Editing a nanobody against a bacterial glutaredoxin family protein

The starting design is a nanobody that sits on its target, a bacterial glutaredoxin family protein, through its CDR2 and CDR3 loops.

Target sequence: MDIRSVSGEDRGDVFLYALSTCVWCKKTKALLNELGVAYRYLDVDLVGPGEREAVMREVARWNPQRNFPTLVIDGQRVIIGFKPEQIKEALGR

Starting nanobody: QVQLQESGGGLVQAGGSLRLSCAASGRGFSDYTMGWFRQAPGKEREFVAAISGSGAITYDADSVKGRFAISRDNAKNTVYLQMNSLKPEDTAVYYCAALRRPTIGIRPSLYDYWGQGTQVTVSS

Modelled complex:
Amino acid sequence: MDIRSVSGEDRGDVFLYALSTCVWCKKTKALLNELGVAYRYLDVDLVGPGEREAVMREVARWNPQRNFPTLVIDGQRVIIGFKPEQIKEALGR
Amino acid sequence: QVQLQESGGGLVQAGGSLRLSCAASGRGFSDYTMGWFRQAPGKEREFVAAISGSGAITYDADSVKGRFAISRDNAKNTVYLQMNSLKPEDTAVYYCAALRRPTIGIRPSLYDYWGQGTQVTVSS
Repeated sequence: MDIRSVSGEDRGDVFLYALSTCVWCKKTKALLNELGVAYRYLDVDLVGPGEREAVMREVARWNPQRNFPTLVIDGQRVIIGFKPEQIKEALGR
Repeated sequence: QVQLQESGGGLVQAGGSLRLSCAASGRGFSDYTMGWFRQAPGKEREFVAAISGSGAITYDADSVKGRFAISRDNAKNTVYLQMNSLKPEDTAVYYCAALRRPTIGIRPSLYDYWGQGTQVTVSS
């Protein structure tokens, strides 16, 4: 499938739901890259049409308004939107 | 709560194929992310592949990408691991695991339920 992996320091199970055309998603990726954190991401708009609705329902279980980006850490903590201070607090070192 | 039972392991020559199955009992199978993990002697349990509850999203470890494929049949409450082009390095006990969250987790600590494992041995 279309999950991409970015190498970096192991700071937990870091997974990003994004859209490939979203400025805030690009800024979140850039911040994670700058912090040097290993993470995986899915650009939901690039998922095949037959799978997209199921993927959006999964996003909605974290984030009912279905806003992007949605960052999930260790399968528990969610950070919705581009929140650089929260991201640095959760993953910085 | 779910109980998991793996099957399909065995001895196979390098280059060969095996298909592992994991039967789940309990309710709500389609709500669970399912994963396959493996553990070789003296090593920690490592991620192999995972599939979302609907089956829409899969993710494979780099070491098996292109050779292994995870799939599921929600009508049969079963998850599968098709293993092709097997190498001696794939020798391990393979574990099925379940996670009741909508994330593709790659860490064993995220998974709540585990099977007993099935041995896969790849001879050269």

Residues are numbered sequentially along each chain, with no antibody numbering scheme. All structures and outcomes here are model predictions, so experiments could show something different.

In CDR2, S52 hydrogen-bonds to target E58, A56 rests on target E51, and I57 and Y59 share target I3, with Y59 also against target R40. In CDR3, R101 and P102 lie on the target's helical W62, the backbones of I104 and I106 bond to target R40 and D13, and R107 forms a salt bridge with target D10. Every edit is to the nanobody, and each step builds on the current lead, the best design so far.

Step 1. Y59I+L110F gives a large predicted loss. In the lead, Y59 lies against target I3 and R40, and CDR3's L110 against target D13 and D74. The variant has no reliable pose, so it is unclear whether removing one ring or adding the other is responsible.

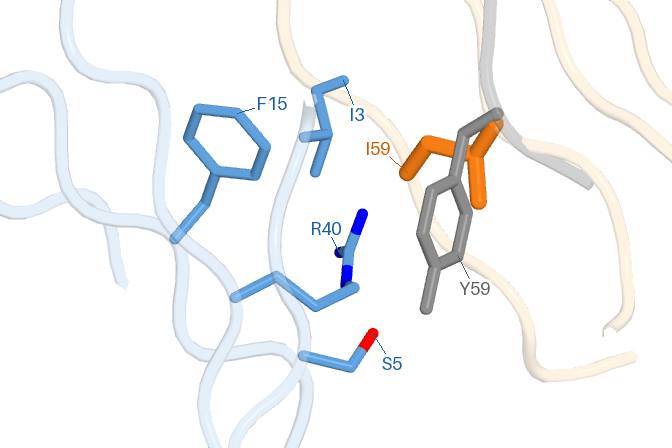
Y59I near target I3, S5, F15 and R40, with the old side chain gray, the new one orange and target residues blue. Dashes in these pictures mark polar contacts in a single prediction; the text follows the consensus of the predictions, so the two can differ.

Step 2. G28T+R101N comes out ahead in the prediction and becomes the current lead. Position 28, in CDR1, stays clear of the target. N101 keeps arginine's contact with target W62 and its hydrogen bond to the target G75 backbone. P102 gives up a bond to target Y17, while nanobody T103 now bonds to that tyrosine and packs against it and target F15. The shorter residue may let CDR3 settle differently, though neither edit is tested alone.

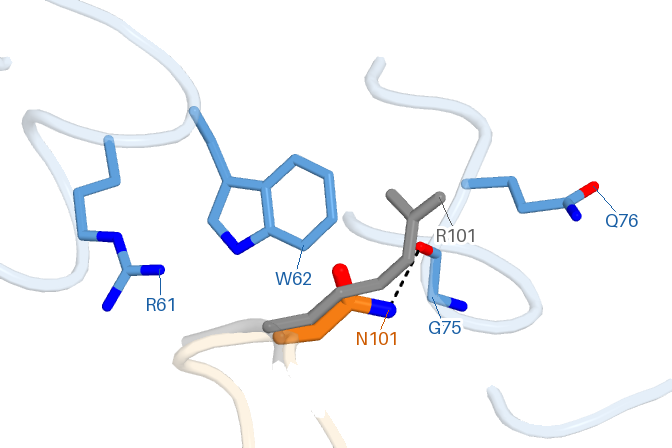
R101N beside target R61, W62, G75 and Q76.

Step 3. With G53A+I104L, predicted affinity is much lower. Position 53, in CDR2, makes no lasting contact either way, and L104 keeps the backbone bond to target R40. Next door, however, T103 loses its hydrogen bonds to target Y17 and W62. Leucine branches farther from the backbone than isoleucine, which may shift the loop.

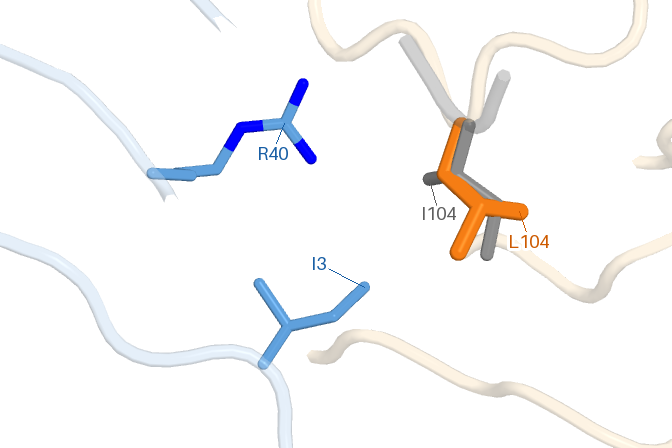
I104L beside target I3 and R40.

Step 4. I106V+L110A falls far behind in the prediction. V106 still touches target R40 but loses the backbone bond to target D13, which A110 only grazes where leucine covered both D13 and D74. T103 and R107 also lose packing. Trimming both side chains seems to loosen CDR3 more than new CDR2 bonds to target E58 can offset.

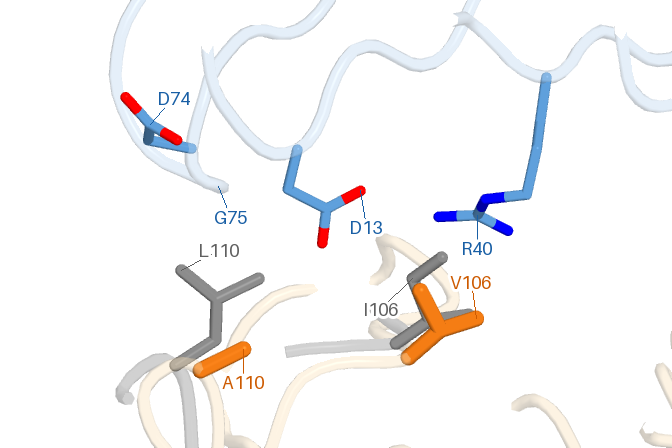
I106V and L110A with target D13, R40, D74 and G75.

Step 5. A56L+T103S is predicted to destabilize the complex sharply. L56 rests on target E51 as alanine does. S103 keeps the hydrogen bonds to target Y17 and W62 but no longer packs against those rings or target F15. This suggests that threonine's methyl group matters, although the bulkier L56 could contribute.

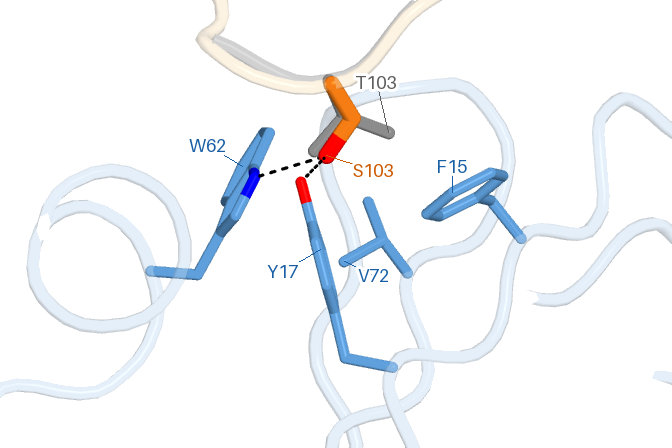
T103S among target F15, Y17, W62 and V72.

Step 6. For Y59K+R100K, the predicted loss is large, and the model cannot place the variant with confidence. R100, in CDR3, has no stable target contact in the lead. Lysine at 59 would put a positive charge near target R40, a possible but unconfirmed source of repulsion.

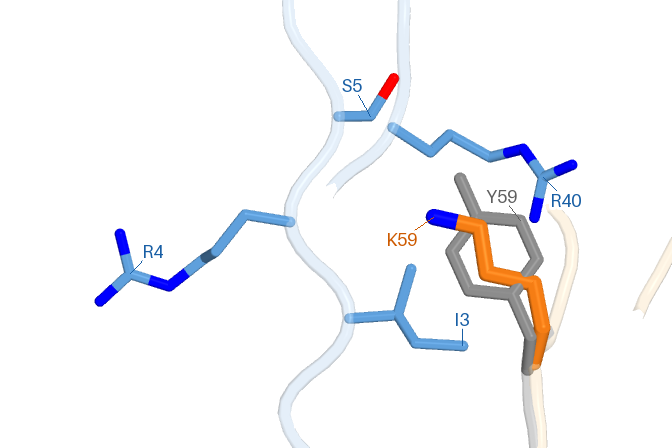
Y59K, laid onto the earlier design's pose, near target I3, R4, S5 and R40.

Step 7. D31E+Y59F leaves predicted affinity about the same, so the lead stands. In CDR1, E31 makes a backbone hydrogen bond to target R61, which aspartate only brushes. F59 packs against target I3 and R40 just as tyrosine does, suggesting that the hydroxyl is dispensable.

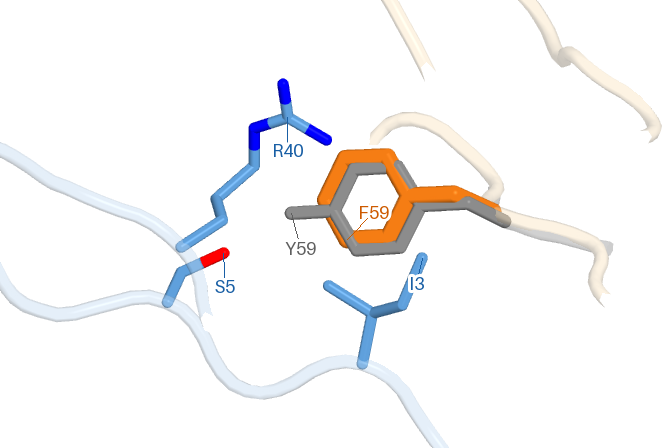
Y59F beside target I3, S5 and R40.

Step 8. A56G+T103I comes out far behind in the prediction. Without its methyl group, position 56 nearly loses touch with target E51. I103 packs against target F15, W62, V72 and G75, but has no hydroxyl to bond with Y17 and W62. Wider hydrophobic contact apparently cannot cover the combined cost.

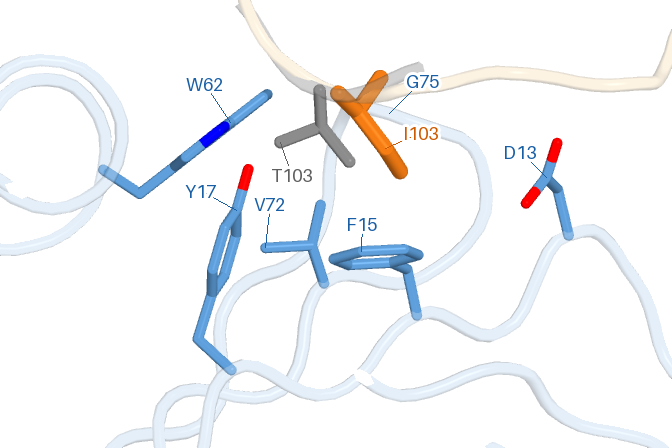
T103I among target D13, F15, Y17, W62, V72 and G75.

Step 9. Predicted affinity is much lower for Y59E+P102W. E59 keeps tyrosine's packing and adds a salt bridge to target R40. W102 retains proline's contacts with target R61 and W62 but not E58, while T103 comes away from target Y17 and A56 from target E51. Replacing a small, rigid residue with a bulky one may unseat the loop, despite new polar contacts elsewhere.

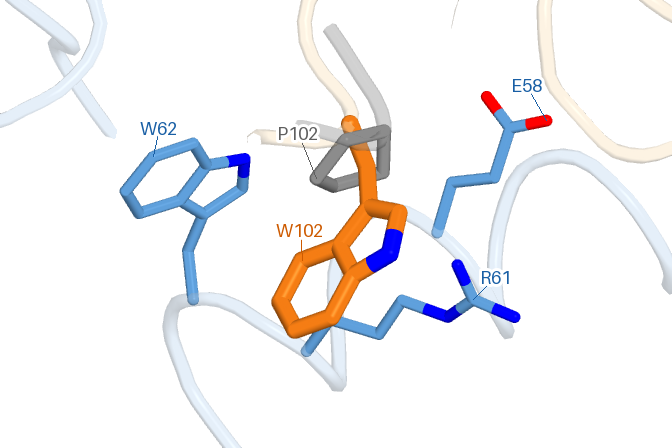
P102W against target E58, R61 and W62.

Step 10. R100Y+I106L brings a large predicted loss and no dependable pose. In the lead, I106 packs against target R40 and bonds through its backbone to target D13, whereas R100 holds no consistent contact. Isoleucine's shape may matter here, as step 4 also hints, but the cause is unresolved.

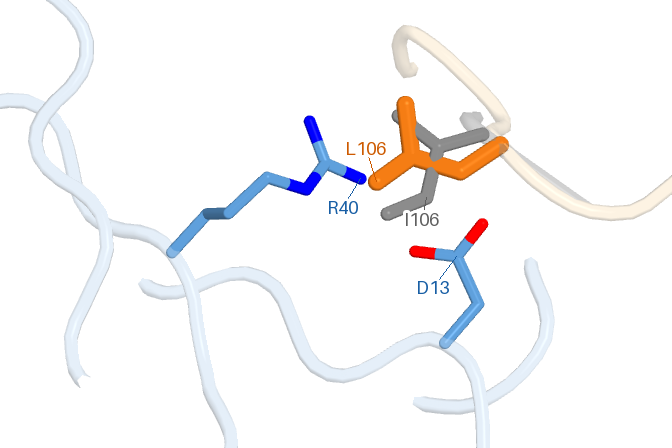
I106L near target D13 and R40.

Step 11. G53A+R107K is predicted to stabilize the complex, and both edits enter the lead. A53 stays off the target, and K107 reproduces arginine's salt bridge to target D10 and its packing against target G12 and D13. These contacts do not explain the gain. Since A53 is tolerated here, I104L becomes the likelier cause of the loss in step 3.

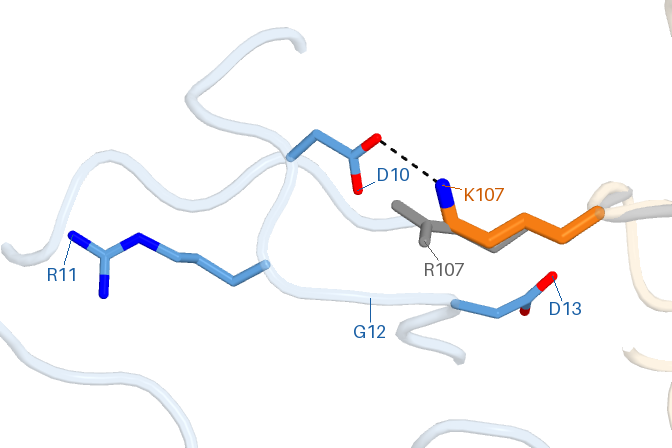
R107K beside target D10, R11, G12 and D13.

Step 12. L99S+K107R yields a predicted gain and becomes the current lead. The restored arginine makes the same contacts with target D10, G12 and D13, so either positive residue seems to serve. Position 99, in CDR3, has no persistent target contact as leucine or serine. Any benefit from it is presumably indirect, perhaps through loop shape.

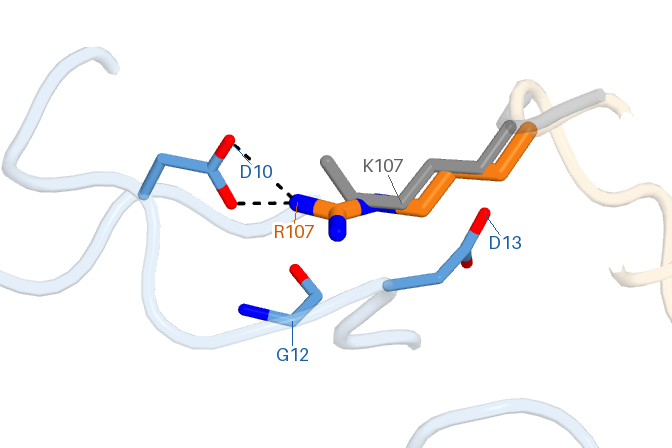
K107R beside target D10, G12 and D13.

Step 13. N101M+T103V is predicted to destabilize the complex greatly. M101 packs against target W62 and G75 as asparagine does. V103 has nearly threonine's shape and packs against target F15, Y17 and W62, but cannot make the two hydrogen bonds. Together with steps 5 and 8, this suggests that the site needs both hydroxyl and methyl, though each test includes a second edit.

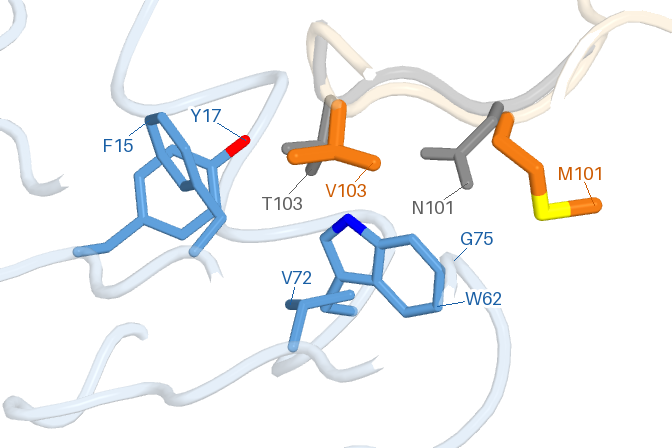
T103V and N101M with target F15, Y17, W62, V72 and G75.

Step 14. N101D+R107E ends up far behind in the prediction, with no trustworthy pose. Both edits introduce negative charge, at 101 beside target W62 and G75, and at 107 in place of the salt bridge to target D10. Repulsion from the target's acidic D10 and D13 is a plausible explanation.

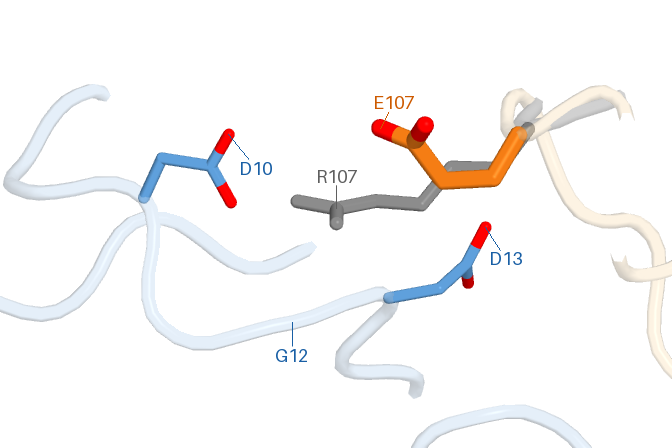
R107E, laid onto the earlier design's pose, near target D10, G12 and D13.

Step 15. S54H+Y59Q makes little difference to predicted affinity and is not carried forward. In CDR2, H54 packs against target A54, which serine scarcely reaches, and hydrogen-bonds to target E58. Q59 keeps the contact with target I3 and trades packing on target R40 for hydrogen bonds to R40 and S5. A ring therefore seems optional at 59, at least alongside H54.

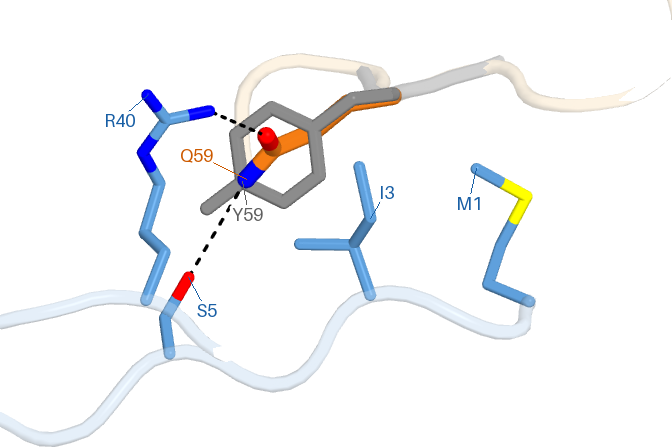
Y59Q near target M1, I3, S5 and R40.

Step 16. I104F+G105P leaves predicted affinity much lower. F104 keeps the backbone bond to target R40 and adds packing against target I3 and F15, while P105, like glycine, only skims target D13 and R40. T103 gains other contacts but loses its bonds to target Y17 and W62, as in step 3. The larger ring or the stiffer backbone may pull it out of position.

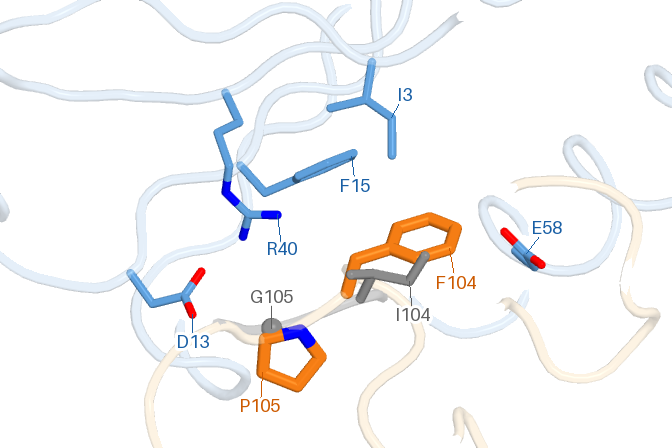
I104F and G105P with target I3, D13, F15, R40 and E58.

The best design overall comes from step 12 and carries G28T+G53A+L99S+R101N. It finishes far ahead of the start in the prediction, with a confidently modelled interface. Of its four changed residues, only N101 is in steady contact with the target.

Final nanobody: QVQLQESGGGLVQAGGSLRLSCAASGRTFSDYTMGWFRQAPGKEREFVAAISASGAITYDADSVKGRFAISRDNAKNTVYLQMNSLKPEDTAVYYCAASRNPTIGIRPSLYDYWGQGTQVTVSS

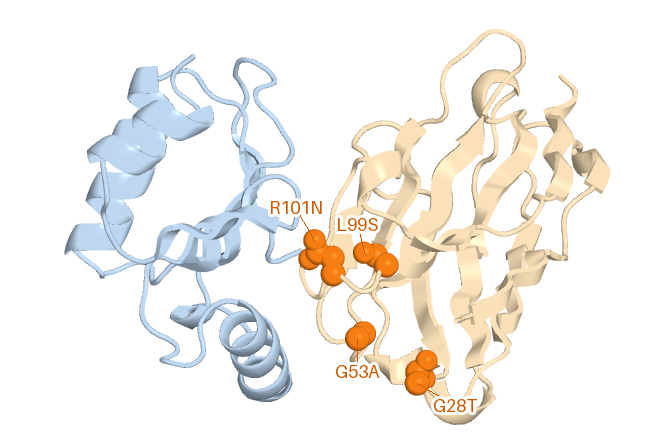
The final complex, with the target pale blue, the nanobody pale orange and side chains that differ from the start as orange spheres.

For this target, the predictions favor a CDR3 that seats threonine at 103 against target F15 and Y17, with hydrogen bonds to Y17 and W62. Around it they favor asparagine at 101 and proline at 102 against target W62, isoleucines at 104 and 106 with backbone bonds to target R40 and D13, and glycine at 105. Position 107 suits arginine or lysine facing target D10, and 110 suits leucine over target D13 and D74. In CDR2, alanine at 56 meets target E51 and isoleucine at 57 covers target I3, V47 and V55, while 59 accepts tyrosine, phenylalanine or glutamine.

The changes to avoid are those that remove either of T103's functional groups, reshape its neighbors, trim 106 and 110, or put negative charge at 107. Because the edits come in pairs, these preferences are inferences. Added contacts alone are a poor guide, since several variants that gain them while disturbing T103 suffer large predicted losses.